User: I'm looking at a nanobody of 113 residues against a universal stress protein from Bacillota, and the target chain may be only one domain of it. Both chains are numbered sequentially.
Target sequence: MYKRILVPIDGSEHSLRALEVAKEIGEKFESEIYIYSVVQEISAIDPITTSYMITNRVPQGAVDVTKKILEDAKTKIENYKNEVHTDYEIGRPPELILRYADNKNVDLIVMSNRGLGAFSRTFLGSVSNKVLNSTDKSVLLVK
Starting binder: QVQLQESGGGLVQAGGSLRLSCAASGNIDSYAALGWYRQAPGKEREFVAAIYGPTTTVYADSVKGRFTISRDNAKNTVYLQMNSLKPEDTAVYYCASVTYLYWGQGTQVTVSS
How does this design sit?

Expert: Everything here, structures and outcomes alike, is computed; no assay has measured any of it. In the model, the binder's first loop lies near the target's Ser12, Glu13 and Phe119. Its second loop crosses a helix, where Tyr52 touches Gly11, Ile69 and Asp72 and hydrogen-bonds to Asp72 and to the backbone of Gly11. In the third loop, Val98 meets Ala62, Tyr100 meets Leu116 and Gly117, and Tyr102 meets Phe119. Framework residues Tyr37 and Phe47 cover the stretch from Pro59 to Gly61.

User: Could you describe how glutamic acid in place of Tyr52 fares against the target compared with the parent sequence?

Expert: With glutamic acid in place of Tyr52, binding is predicted to be far worse, so the parent sequence stays. Tyrosine gives an aromatic face to Ile69 and a hydrogen bond to Asp72. Glutamic acid brings a negative charge towards that acidic residue, a likely problem, though the model settles on no reliable placement for it.

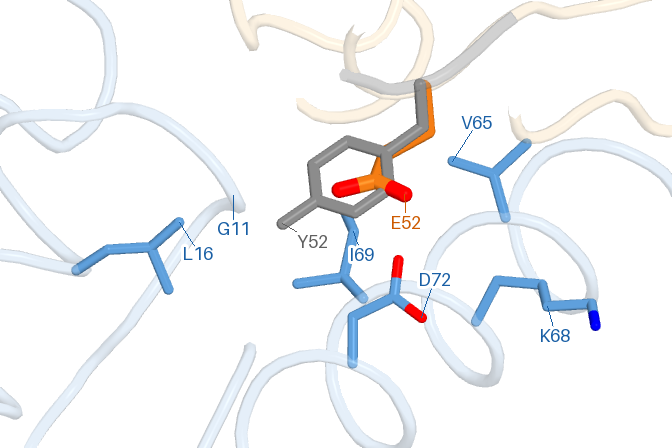
Glutamic acid (orange) in place of Tyr52 (gray), with the target's Gly11, Ile69 and Asp72 among the residues in blue. Throughout, dashed lines are the polar contacts of just the one model drawn; the text counts only contacts that most of the models share.

User: Does the variant with aspartic acid in place of Tyr52 and arginine in place of Pro54 bind the target more tightly than the parent sequence does?

Expert: No, this pair of swaps is predicted to bind less tightly, and it is dropped. Tyr52 has the contacts described above, while Pro54 has no lasting contact with the target. The new side chains can't be placed with confidence, so the contacts don't show which swap costs more.

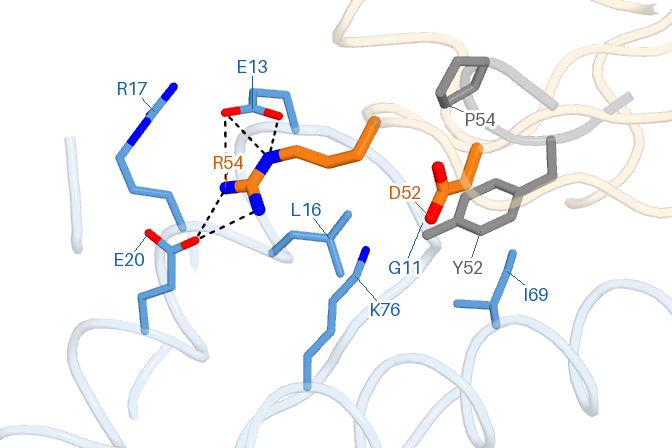
Aspartic acid in place of Tyr52 and arginine in place of Pro54, near the target's Gly11, Glu13, Glu20 and Ile69.

User: Will the target be bound less tightly after alanine in place of Asp29?

Expert: No, alanine in place of Asp29 is predicted to bind about equally tightly, and the parent sequence is kept. Asp29 touches the target's Ser12 and Ala118 and hydrogen-bonds to the backbone of Glu13, but its charge also sits close to that like-charged residue. Alanine hardly reaches Glu13. Losing the bond and the charge clash together may roughly cancel out. The pose also shifts, and the binder's Ser30 loses its hydrogen bond to Glu13.

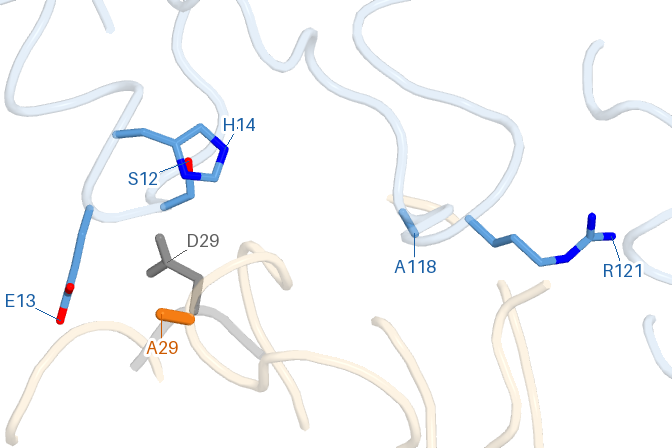
Alanine in place of Asp29, with the target's Ser12, Glu13 and Ala118.

User: Up, down, or flat: predicted binding after aspartic acid in place of Tyr52 and phenylalanine in place of Thr99?

Expert: Well down: with aspartic acid at 52 and phenylalanine at 99, the design is predicted to be far worse, and the parent sequence stands. Tyr52 is an established contact, whereas Thr99 only grazes the target's Gln40. Neither new side chain has a trustworthy placement, so this round alone can't divide the blame.

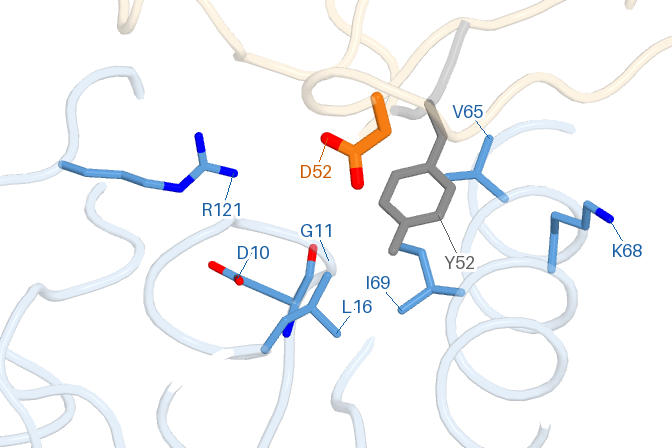
Aspartic acid in place of Tyr52, near the target's Gly11, Val65, Lys68 and Ile69.

User: Does putting proline in place of Ala33 and arginine in place of Pro54 leave predicted binding intact?

Expert: No, proline at 33 with arginine at 54 is predicted to impair binding, and neither swap is kept. Ala33 makes only slight contact with the target's Val65, and Pro54 makes none that lasts. Little is given up on paper, and with no dependable pose for the variant, the contacts don't explain the drop.

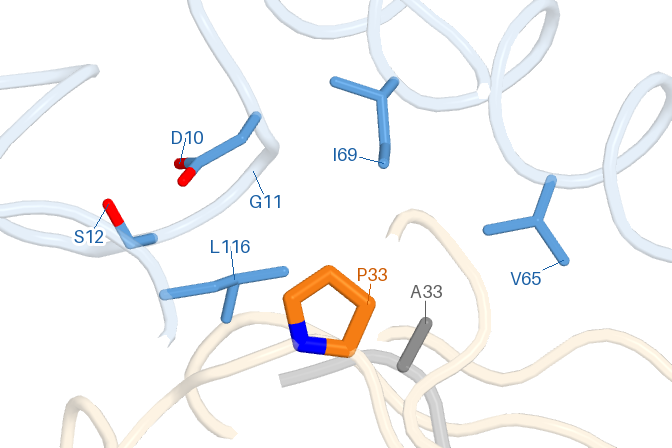
Proline in place of Ala33, near the target's Gly11, Val65 and Ile69.

User: Would you expect proline in place of Thr57 to loosen this binder's hold on the target?

Expert: Yes, proline in place of Thr57 is predicted to loosen it badly, and the parent sequence remains. Thr57 merely brushes the target's Lys68, so lost contact can't account for the size of the fall. Proline is rigid and may disturb the second loop, but the model gives no clear view of it.

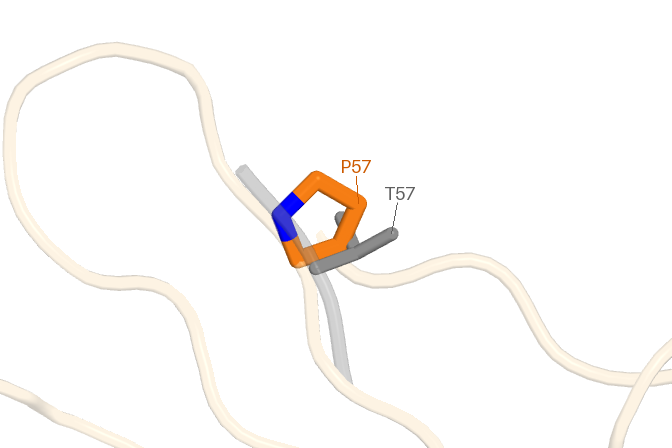
Proline in place of Thr57, with no target residue close enough to be drawn.

User: Could you say briefly how phenylalanine in place of Thr99, on its own, fares against the parent sequence?

Expert: Phenylalanine in place of Thr99 is predicted to fare far better, and it becomes the new parent sequence. Thr99 only grazed Gln40; Phe99 rests on the target's Ala62, Val65 and Ile69. A large aromatic ring probably suits this greasy patch. The binder's Tyr100 also gains contact with Phe119. Since this swap helps alone, the earlier failure alongside Asp52 points to the aspartic acid.

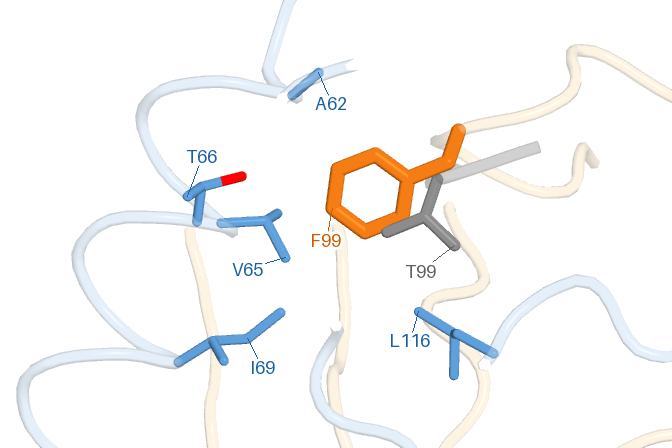
Phenylalanine in place of Thr99, with the target's Ala62, Val65 and Ile69.

User: Does the variant with proline in place of Ala33, aspartic acid in place of Tyr52 and glycine in place of Leu101 bind more tightly than the parent sequence?

Expert: No, these three swaps together are predicted to bind far less tightly, and all are dropped. Tyr52 still holds Gly11, Ile69 and Asp72, and Leu101 lies on the target's Ile42 and Pro59. Aspartic acid and glycine offer less nonpolar surface, a plausible cost, but no firm pose confirms it or separates the three.

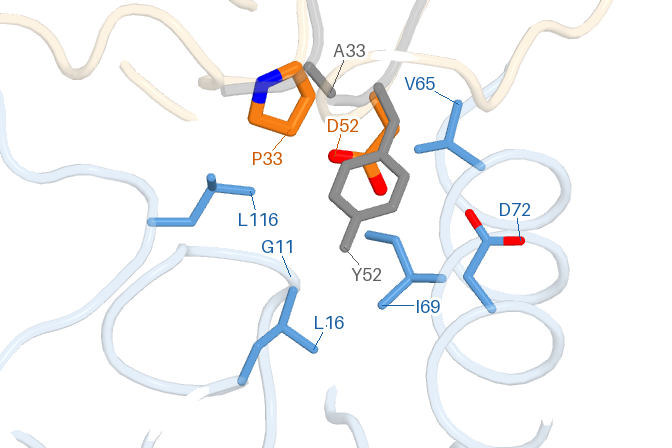
Aspartic acid in place of Tyr52 and proline in place of Ala33, laid onto the earlier design's pose beside the target's Gly11, Val65, Ile69 and Asp72.

User: Will the target be bound less tightly after arginine in place of Tyr100?

Expert: Yes, arginine in place of Tyr100 is predicted to bind less tightly, so tyrosine stays. Tyr100 covers the target's Gly117 and Phe119; arginine keeps only Phe119, and the binder's Ile28 loses its own contact there. A charged chain is probably a poorer match than an aromatic one for this mostly nonpolar spot.

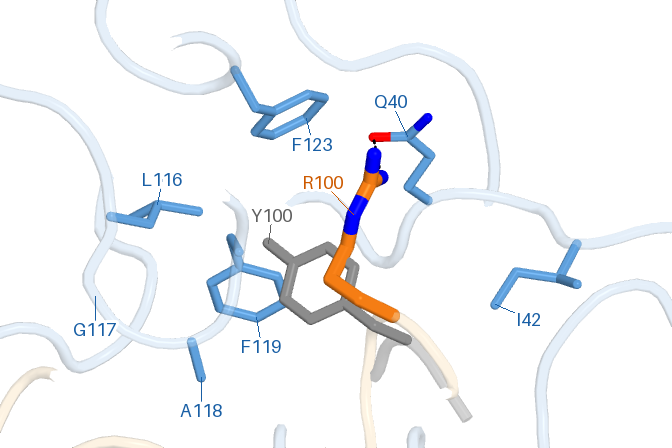
Arginine in place of Tyr100, with the target's Leu116, Gly117 and Phe119.

User: Up, down, or flat: predicted binding after arginine in place of Pro54, arginine in place of Tyr100 and glycine in place of Leu101?

Expert: Down: arginine at 54 and 100 with glycine at 101 is predicted to be worse, and the parent sequence holds. Arg54 and Arg100 find no lasting partner on the target, and Gly101 hardly meets Pro59, where Leu101 had rested. The pose shifts, and the binder's Val2 and Ile28 leave Phe119. The loss of nonpolar contact probably matters, but the swaps can't be told apart.

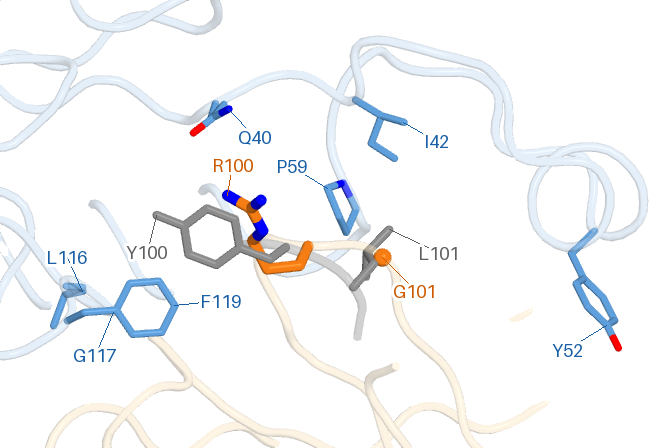
Arginine in place of Tyr100 and glycine in place of Leu101, with the target's Ile42, Pro59, Gly117 and Phe119.

User: Does the same pair of arginines, in place of Pro54 and Tyr100, leave predicted binding intact when Leu101 is kept?

Expert: No, arginine at both 54 and 100 is still predicted to impair binding, and the pair is dropped. Again neither arginine holds a steady contact with the target, and Val2 and Ile28 lose Phe119. Tyr100's aromatic contact is probably missed, as when it was replaced alone.

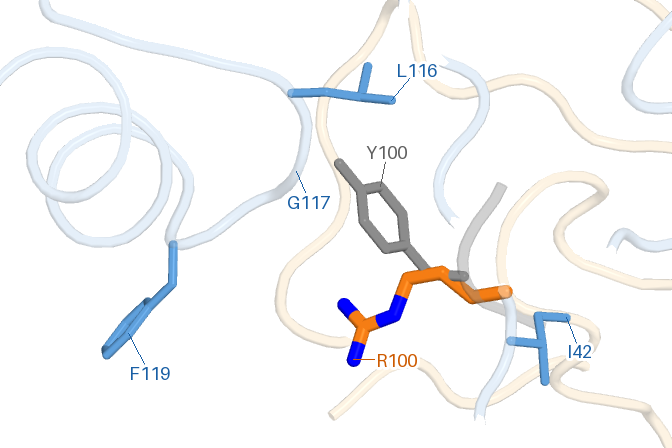
Arginine in place of Tyr100, with the target's Ile42, Leu116, Gly117 and Phe119.

User: Would you expect threonine in place of Tyr31, isoleucine in place of Ser97 and phenylalanine in place of Tyr102 to loosen the hold?

Expert: Yes, this trio is predicted to loosen it, and the parent sequence stays. Tyr31 touches the target's Ser12, Glu13 and Leu16; Thr31 instead hydrogen-bonds to Glu13 and the backbone of Gly11. Ile97 and Phe102 keep their predecessors' contact with Phe119. Threonine's smaller size may cost surface, but the three swaps aren't separated.

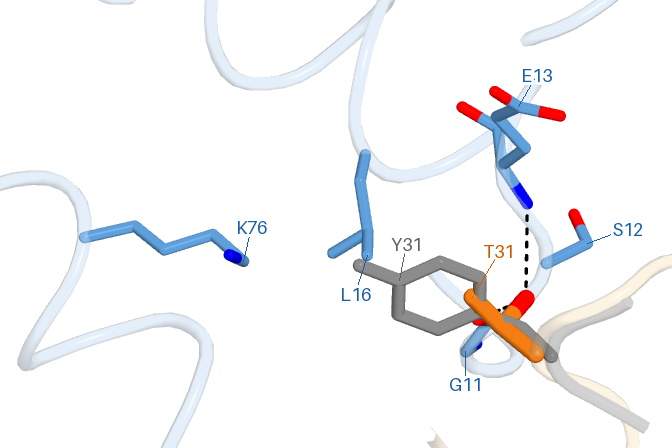
Threonine in place of Tyr31, with the target's Gly11, Ser12, Glu13 and Leu16.

User: Could you describe how valine in place of Leu101 fares?

Expert: Valine in place of Leu101 is predicted to fare worse than the parent sequence and isn't carried forward. Leu101 rests on the target's Ile42 and Pro59; valine makes only slight contact with Asp46. Its smaller side chain probably fills the nonpolar spot less well, even though the binder's Asp29 gains contact with Ala118.

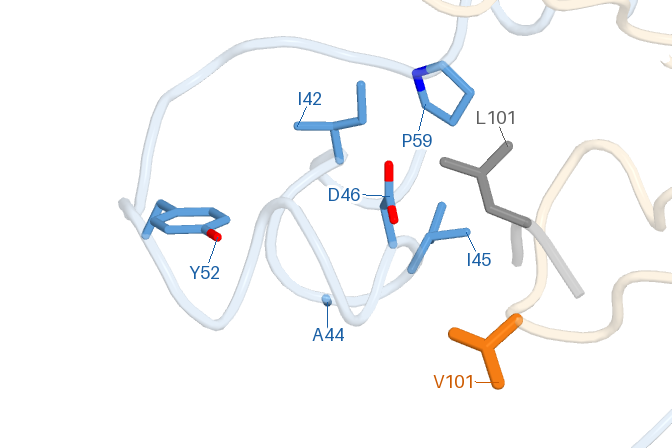
Valine in place of Leu101, with the target's Ile42, Asp46 and Pro59.

User: Does the variant with valine in place of Ile28, proline in place of Ala33 and tryptophan in place of Tyr52 bind more tightly?

Expert: No, these three swaps are predicted to bind far less tightly, and none is kept. Val28 loses Ile28's contact with the target's Phe119. Pro33 rests on Val65, and Trp52 on Gly11, Val65, Lys68 and Ile69, but Tyr52's hydrogen bond to the Gly11 backbone is gone. The lost polar contact may hurt, though the share of each swap is unknown.

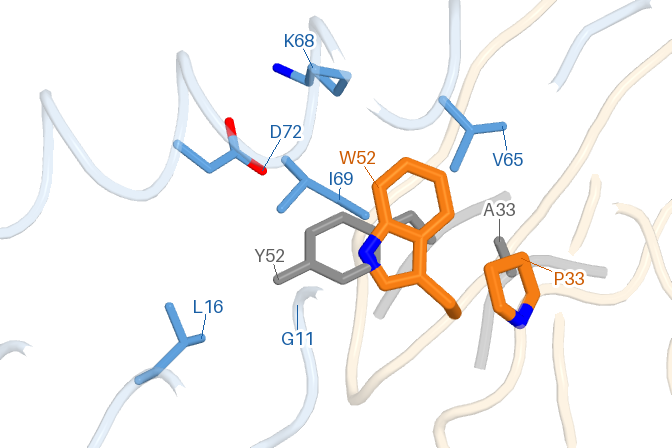
Tryptophan in place of Tyr52 and proline in place of Ala33, with the target's Gly11, Val65, Lys68 and Ile69.

User: Will the target be bound less tightly after proline in place of Ala33, aspartic acid in place of Tyr52 and arginine in place of Pro54?

Expert: No, this combination is predicted to bind more tightly, and all three swaps join the parent sequence. Pro33 rests on the target's Val65, and Asp52 keeps Gly11 and Ile69 but gives up Tyr52's hydrogen bond. Arg54 forms salt bridges with Glu13 and Glu20, where opposite charges probably help. The pose shifts, and Asp29 now hydrogen-bonds to His14. Aspartic acid and arginine failed as a pair in the starting design, which lacked Phe99 and Pro33, so context seems to matter.

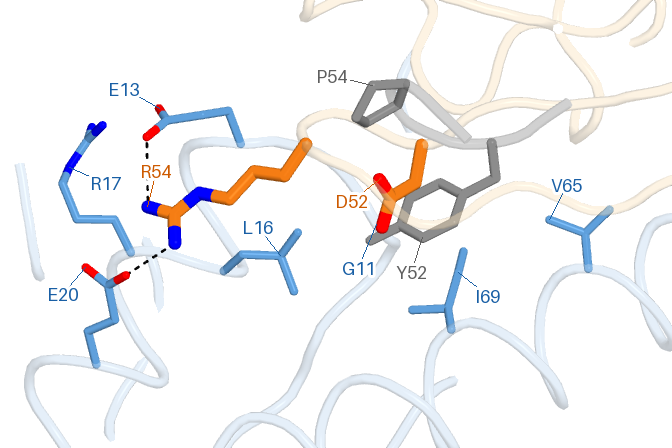
Aspartic acid in place of Tyr52 and arginine in place of Pro54, with the target's Gly11, Glu13, Glu20 and Ile69.

User: Up, down, or flat: predicted binding after glycine in place of Ala32 and glycine in place of Leu101?

Expert: Up: glycine at both 32 and 101 is predicted to be better, and both are carried forward. Ala32 and Gly32 each make only slight target contact. Leu101 gives up Ile42 and Pro59, yet the binder's Pro33 gains Gly11 and Tyr100 gains a hydrogen bond to Asp10. Those gains may outweigh the loss, but the contacts don't settle which glycine helps.

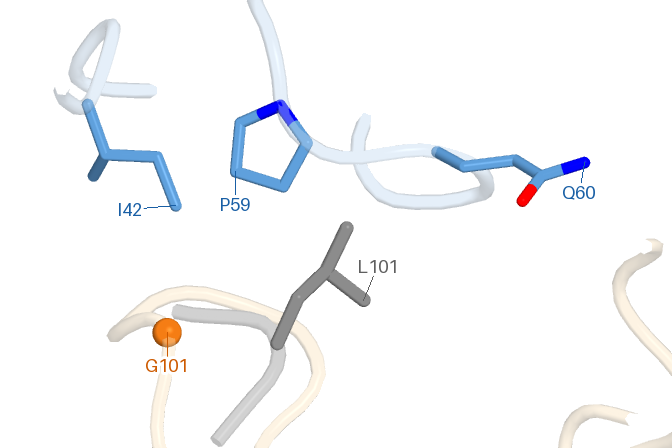
Glycine in place of Leu101, with the target's Ile42, Pro59 and Gln60.

User: Does putting alanine in place of Gly53, valine in place of Arg54 and tryptophan in place of Tyr102 leave predicted binding intact?

Expert: No, these three swaps are predicted to impair it severely, and the parent sequence stands. Gly53's backbone hydrogen bond with the target's Gly11 disappears. Val54 still touches Glu13 and Leu16 but can't form Arg54's salt bridges, and Trp102 loses Tyr102's contact with Phe119. Losing the positive charge beside two acidic residues is a likely part of the cost, though no swap is isolated.

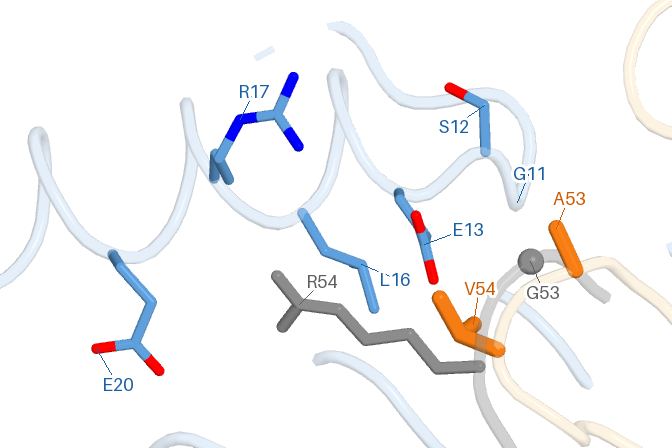
Valine in place of Arg54 and alanine in place of Gly53, with the target's Gly11, Glu13, Leu16 and Glu20.

User: Which sequence comes out best overall?

Expert: The one carrying Gly32, Pro33, Asp52, Arg54, Phe99 and Gly101, predicted to bind far better than the starting design.
Best design: QVQLQESGGGLVQAGGSLRLSCAASGNIDSYGPLGWYRQAPGKEREFVAAIDGRTTTVYADSVKGRFTISRDNAKNTVYLQMNSLKPEDTAVYYCASVFYGYWGQGTQVTVSS

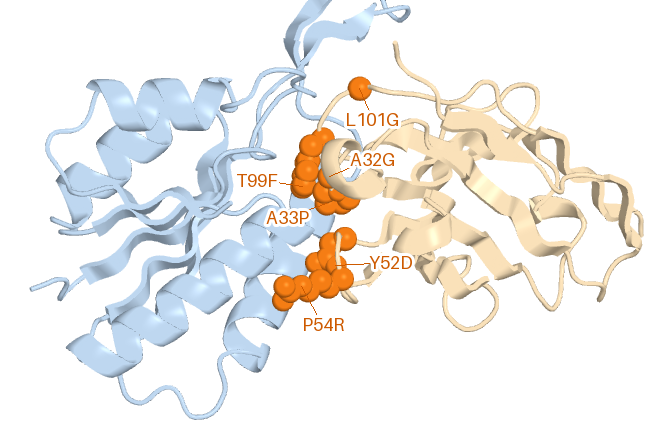
The whole complex, target in pale blue and binder in pale orange, with the side chains that differ from the start as orange spheres.

User: So what does this target want from a binder?

Expert: The predictions favor a large aromatic at 99, set against the target's Ala62 and Ile69; this is the clearest lesson, because phenylalanine helps there alone. They also favor tyrosine at 100, near Gly117: arginine there does worse alone and in both combinations.

Position 54 faces Glu13 and Glu20, which suits a positive charge, but arginine pays off only alongside Pro33 and Asp52 in a design that already has Phe99. Position 52 depends on its neighbors. Tyrosine serves the early designs, glutamic acid does badly, and aspartic acid succeeds only in that same combination. At 101, valine does worse than leucine, while glycine is accepted only later, together with Gly32.

Gly53, with its backbone bond to Gly11, and Tyr102, against Phe119, look worth keeping, though their replacements were tried only in groups. Best avoided are proline at 57, a lone acidic swap at 52, and giving up the charge at 54. Asp29 seems less critical, since alanine matched it in the starting design. Whether any of these designs really binds remains unknown.